# Fitting a minibinder to a helical face of adenylate kinase

The binder covered a mostly helical surface of adenylate kinase from Candidatus Uhrbacteria, where hydrophobic side chains lay among charged ones and a short loop ran along one edge.

Target sequence: MPKLIIGLVGQAGCGKGTAANFLKENYQAGYIRFSAILGDILESLAVTKTRENFIKISGAVRQEFGEDVLSYAVERVALNTPEDIVIVDGIRRPEDIVALEPLPQFKLVAIQVSPELRFERMKKRGEKAEESQMSWEQFQKEGQAPTEVTIPSVMSRAWKTIENEGTKEAFESTVREMMTELGF

Starting design, a 64-residue minibinder: MPLTRRERDLREFLRTMSRFRPRPGFTVEEGRAELARFLANSPDNPSPELRAATFRIFDAVYRR

The binder met this surface with its first and third helices and a loop. Each mutant was made from the best design so far, the parent, and compared with it. All structures and binding outcomes here were predicted by computation, and none was measured.

## 1. Binder positions 6 and 57

Isoleucine in place of Arg6, with leucine in place of Ile57, was predicted to destabilize the complex greatly. In the parent, Arg6 formed a salt bridge with target Asp68, and the binder's Ile57 rested on target Ala60, Val61, Glu64 and Phe65. The mutant had no reliable pose, so neither swap could be singled out.

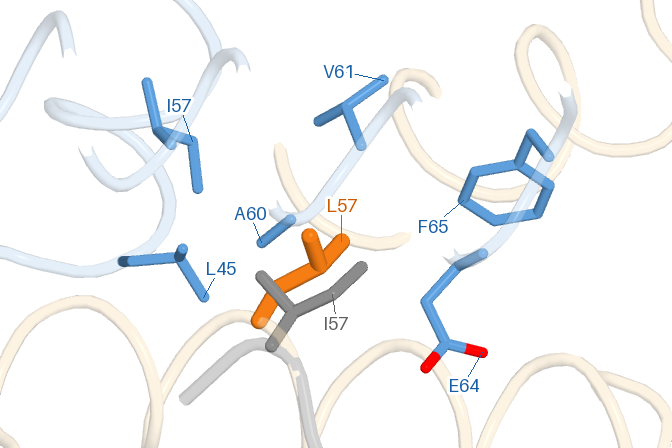
Leucine in place of binder Ile57 near target Ala60, Val61, Glu64 and Phe65, with the old side chain gray, the new one orange and target residues blue. Here and below, any dashes link polar atoms that lie close in one sampled model; the text follows the consensus of the predictions, so the two can differ.

## 2. Binder positions 9 and 11

Glutamate in place of Asp9, with isoleucine in place of Arg11, seemed to hurt predicted binding badly. Both first-helix positions kept their partners, target Phe65 and Arg76 respectively. One like-charge pairing vanished at Arg76, while another appeared between binder Arg64 and target Lys56. These contacts hardly explained so large a drop.

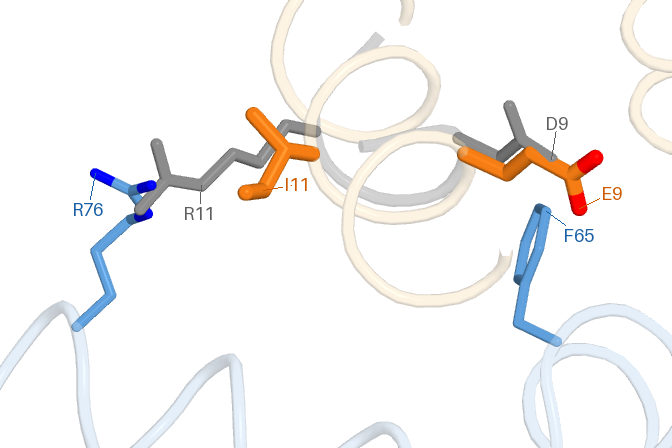
Glutamate in place of Asp9 and isoleucine in place of Arg11, with target Phe65 and Arg76.

## 3. Binder positions 56 and 57

The computed call for alanine in place of Arg56, with tryptophan in place of Ile57, was a heavy loss. No dependable pose emerged. Alanine could not keep Arg56's salt bridge to target Glu64, and tryptophan may have been too bulky for the neighboring site.

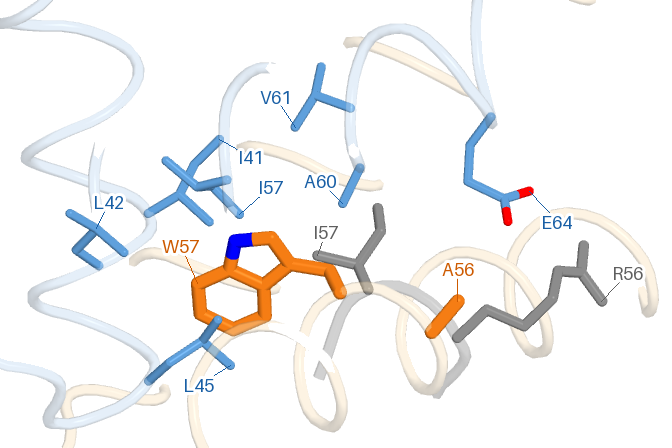
Alanine in place of Arg56 and tryptophan in place of Ile57, overlaid on the parent's pose near target Val61 and Glu64.

## 4. Binder positions 22 and 55

Arginine in place of Pro22, with leucine in place of Phe55, was predicted to stabilize the complex, and this mutant became the parent. In the binder's loop, proline had leaned on target Ser44. Arginine made a backbone-to-backbone hydrogen bond there and lay against target Leu45 and Ala46. Unlike proline, it has a backbone NH to donate, which may have helped. Position 55 made no lasting target contact either way, but could have contributed indirectly, since binder Phe58 now met target Leu45.

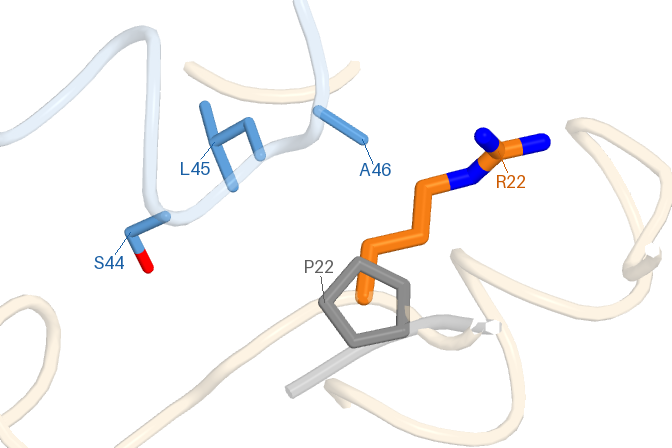
Arginine in place of Pro22, with target Ser44, Leu45 and Ala46.

## 5. Binder positions 35 and 53

Phenylalanine in place of Leu35, with asparagine in place of Ala53, looked very damaging to modelled binding and left the pose uncertain. Leu35, on the second helix, had no stable target contact, while Ala53 had touched target Glu64. Either swap might have disturbed the binder's own helices.

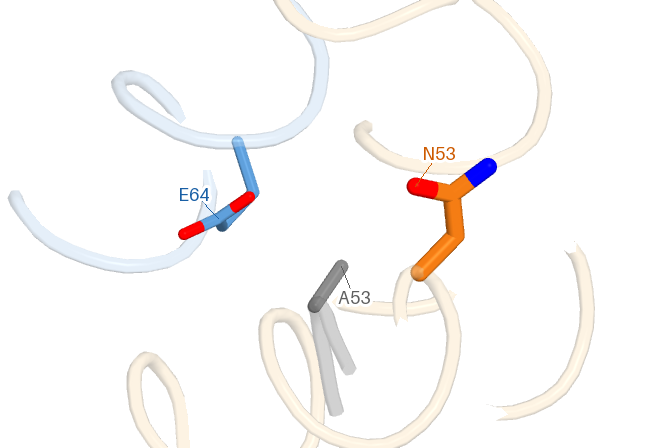
Asparagine in place of Ala53, overlaid on the parent's pose beside target Glu64.

## 6. Binder positions 11 and 57

For isoleucine in place of Arg11 and leucine in place of Ile57, the prediction was a steep loss, with no credible pose. Removing a positive charge near target Arg76 should have eased repulsion. Leucine's different branching may have fitted poorly against target Val61 and Phe65, though both swaps had appeared in earlier setbacks.

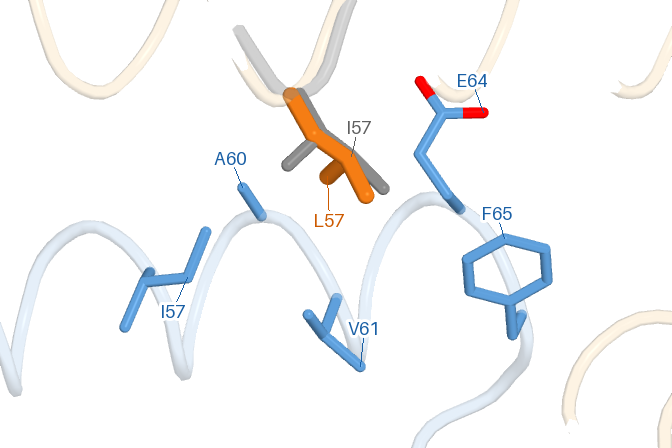
Leucine in place of binder Ile57, with target Ala60, Val61, Glu64 and Phe65.

## 7. Binder positions 9 and 56

Glutamate in place of Asp9, with glutamine in place of Arg56, sharply destabilized the modelled complex, which had no trustworthy pose. Glutamate lengthened the side chain beside target Phe65, while glutamine removed the charge that had paired with target Glu64.

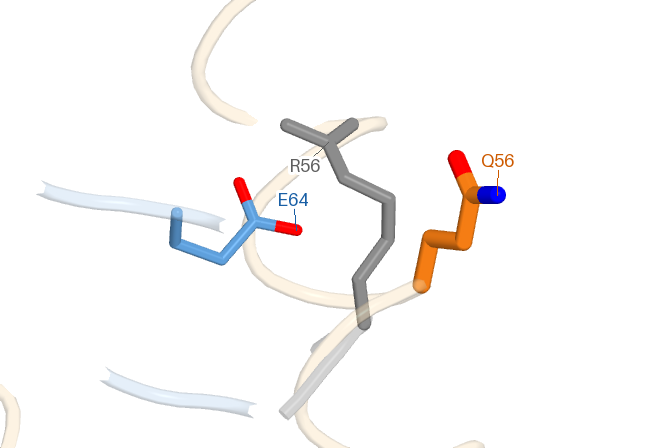
Glutamine in place of Arg56, overlaid on the parent's pose beside target Glu64.

## 8. Binder positions 13 and 56

Leucine in place of Phe13, with glutamate in place of Arg56, appeared to weaken predicted binding severely, and the pose was unresolved. Leucine offered less surface than the first-helix ring that had covered target Ile41 and Phe65. Glutamate would probably have repelled target Glu64.

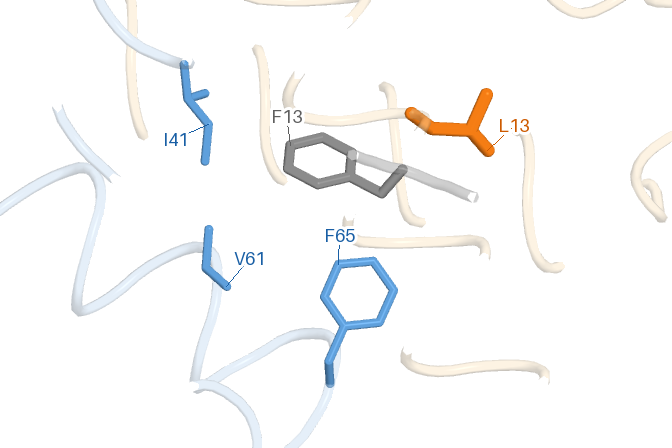
Leucine in place of Phe13, overlaid on the parent's pose with target Ile41, Val61 and Phe65.

## 9. Binder positions 53 and 56

The computed call for arginine in place of Ala53, with asparagine in place of Arg56, was essentially no change, so the parent stayed. Arg53 took over the salt bridge to target Glu64, hydrogen-bonded to its backbone and reached target Phe65. Asn56 also hydrogen-bonded to Glu64. The positive charge could apparently be supplied from one helical turn away.

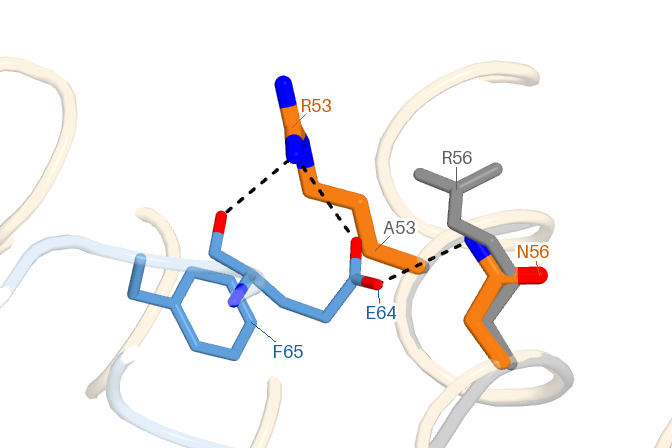
Arginine in place of Ala53 and asparagine in place of Arg56, with target Glu64 and Phe65.

## 10. Binder positions 50 and 56

Isoleucine in place of Leu50, with tyrosine in place of Arg56, was predicted to leave the complex much less stable. No convincing pose was found. Isoleucine reshaped a third-helix side chain that had touched target Phe65, and this time nothing replaced the charge facing target Glu64.

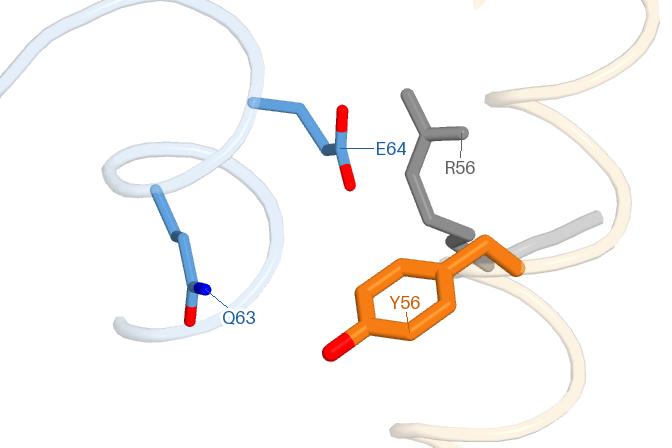
Tyrosine in place of Arg56, overlaid on the parent's pose with target Gln63 and Glu64.

## 11. Binder positions 11 and 62

Phenylalanine in place of Arg11, with asparagine in place of Tyr62, seemed to help predicted binding, and both swaps passed into the new parent. Where arginine had faced the like charge of target Arg76, the ring nestled against target Tyr72, Ala73 and Arg76. Asn62 gave up tyrosine's hydrogen bonds to the backbone of target Leu45 and Ala46 and only grazed target Val47, but binder Arg22 now bonded to Leu45's backbone. Ring packing was a plausible source of the gain, since isoleucine had also removed the charge without benefit, though neither was tested alone.

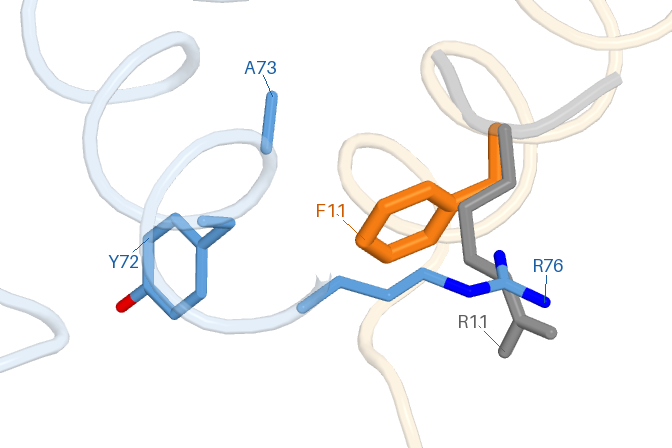
Phenylalanine in place of Arg11, with target Tyr72, Ala73 and Arg76.

## 12. Binder positions 13 and 21

The predicted result of arginine in place of Phe13, with lysine in place of Arg21, was a large loss. Phe13 had sat against target Ile41, Val61 and Phe65, whereas arginine found no steady partner. The loop's faint contact from position 21 to target Ser44 also went, and the binder shifted. The hydrophobic patch probably suited a charged group poorly.

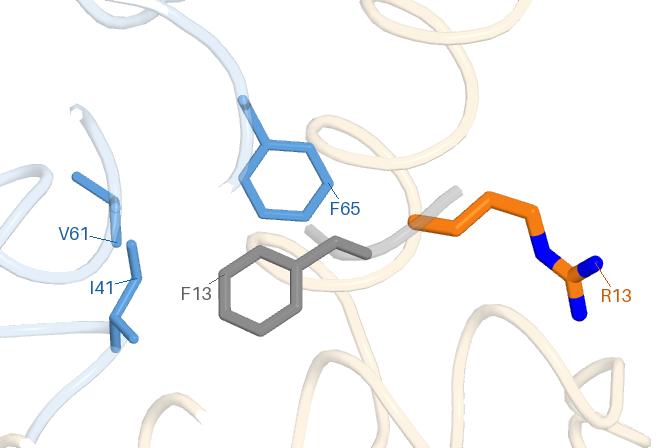
Arginine in place of Phe13, with target Ile41, Val61 and Phe65.

## 13. Binder positions 10 and 17

Arginine in place of Leu10, with leucine in place of Met17, strongly destabilized the computed complex. On the first helix, Arg10 gained a salt bridge to target Asp68 and a hydrogen bond to target Phe65's backbone, but lost leucine's contact with target Ala73. Leu17 lacked methionine's packing against target Ser44 and Leu45, and binder Phe13 parted from target Ile41. The polar gains apparently could not repay the lost packing.

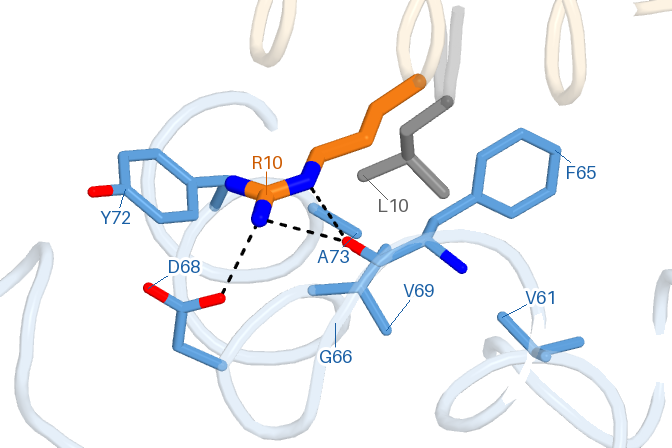
Arginine in place of Leu10, with target Phe65, Asp68, Val69, Tyr72 and Ala73.

## 14. Binder positions 22 and 57

Phenylalanine in place of Arg22, with lysine in place of Ile57, looked far worse for predicted binding and yielded no secure pose. Phenylalanine replaced the flexible side chain lying along target Leu45 and Ala46. Lysine brought a charge toward target Val61 and Phe65, where burying it would probably be costly.

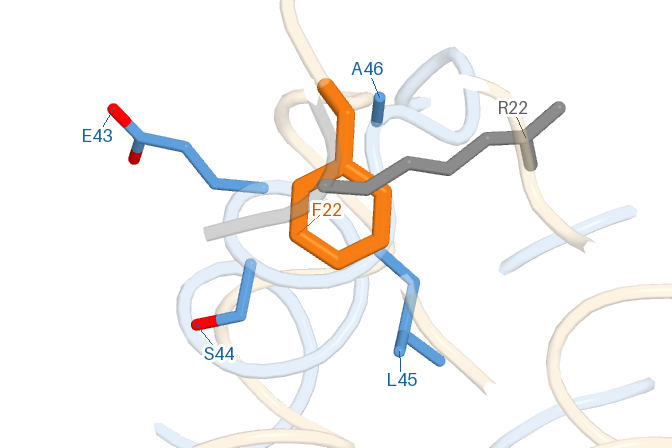
Phenylalanine in place of Arg22, overlaid on the parent's pose with target Ser44, Leu45 and Ala46.

## 15. Binder positions 9 and 60

The computed call for tyrosine in place of Asp9, with glutamine in place of Ala60, was a major loss. The binder's Asp9 had touched target Phe65, and its Ala60 had only brushed the target's Lys56 and Ala60. Larger side chains may have crowded the interface, but without a reliable pose the cause stayed unclear.

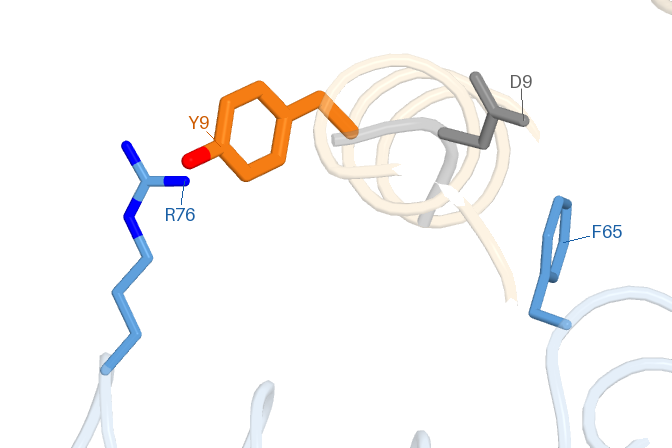
Tyrosine in place of Asp9, overlaid on the parent's pose with target Phe65 and Arg76.

## 16. Binder positions 10 and 58

Alanine in place of both Leu10 and Phe58 was predicted to destabilize the complex severely, leaving no well-defined pose. Shrinking Leu10 presumably opened a gap over target Phe65, Val69 and Ala73. Phe58 had scarcely met target Leu45 but may have supported the binder's fold.

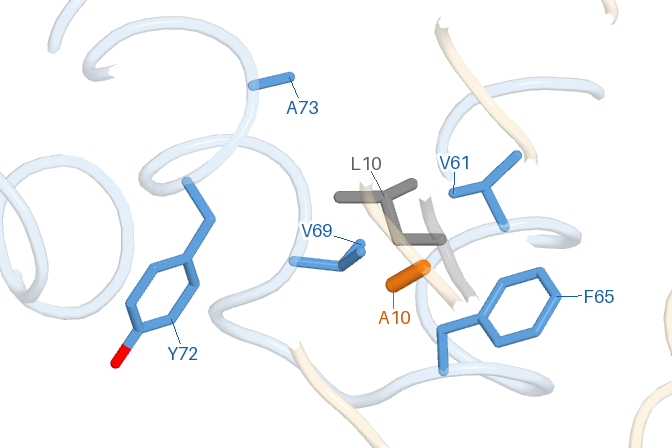
Alanine in place of Leu10, with target Phe65, Val69 and Ala73.

## 17. Binder positions 10 and 16

Phenylalanine in place of Leu10, with valine in place of Thr16, seemed neutral for predicted binding, and the parent was retained. Phe10 kept leucine's partners and added target Val61, which binder Phe13 lost, suggesting a trade. Position 16 had no persistent target contact before or after.

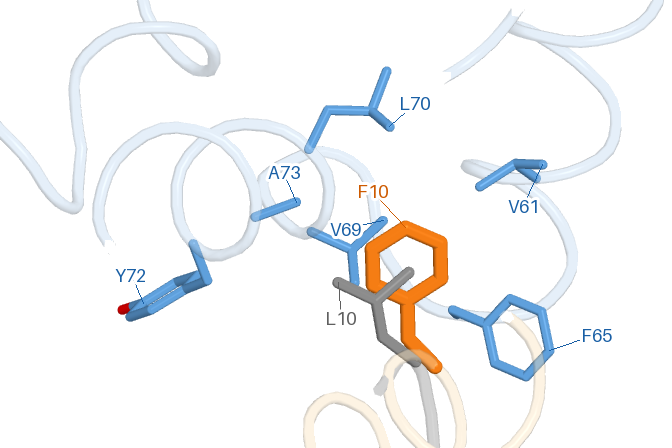
Phenylalanine in place of Leu10, with target Val61, Phe65, Val69 and Ala73.

## What the target asked of a binder

The best design was mutant 11, carrying Phe11, Arg22, Leu55 and Asn62. It was predicted to bind far better than the starting design, with a confidently modelled interface.

Final sequence: MPLTRRERDLFEFLRTMSRFRRRPGFTVEEGRAELARFLANSPDNPSPELRAATLRIFDAVNRR

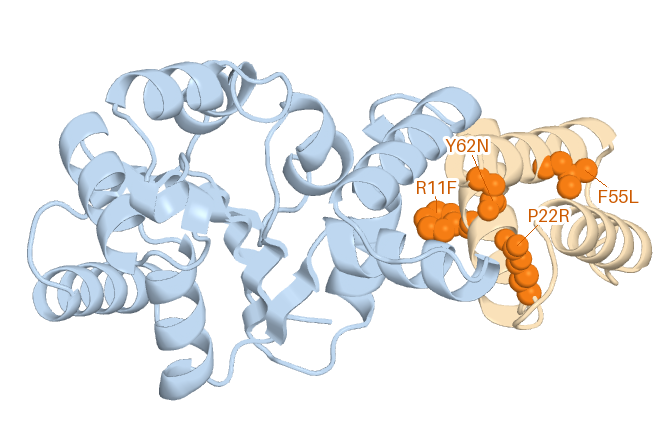
The final complex, with the target pale blue, the binder pale orange and side chains that differ from the start as orange spheres.

Because swaps came in pairs, preferences at single positions remained inferences. The predictions favored hydrophobic cover over target Ile41, Val61, Phe65 and Val69, supplied by the binder's leucine or phenylalanine at 10, phenylalanine at 13 and isoleucine at 57, with Met17 reaching target Leu45. Around that core, they favored an aromatic ring at binder position 11 against target Tyr72 and Arg76, arginine at 22 along target Ser44 to Ala46, and arginine at 56 or 53 to pair with target Glu64.

They disfavored putting charges into the hydrophobic core, shrinking its side chains, or leaving target Glu64 without a positive partner. Every mutant that altered the binder's Asp9 or Ile57 also fared much worse in the models, even when the swap was conservative.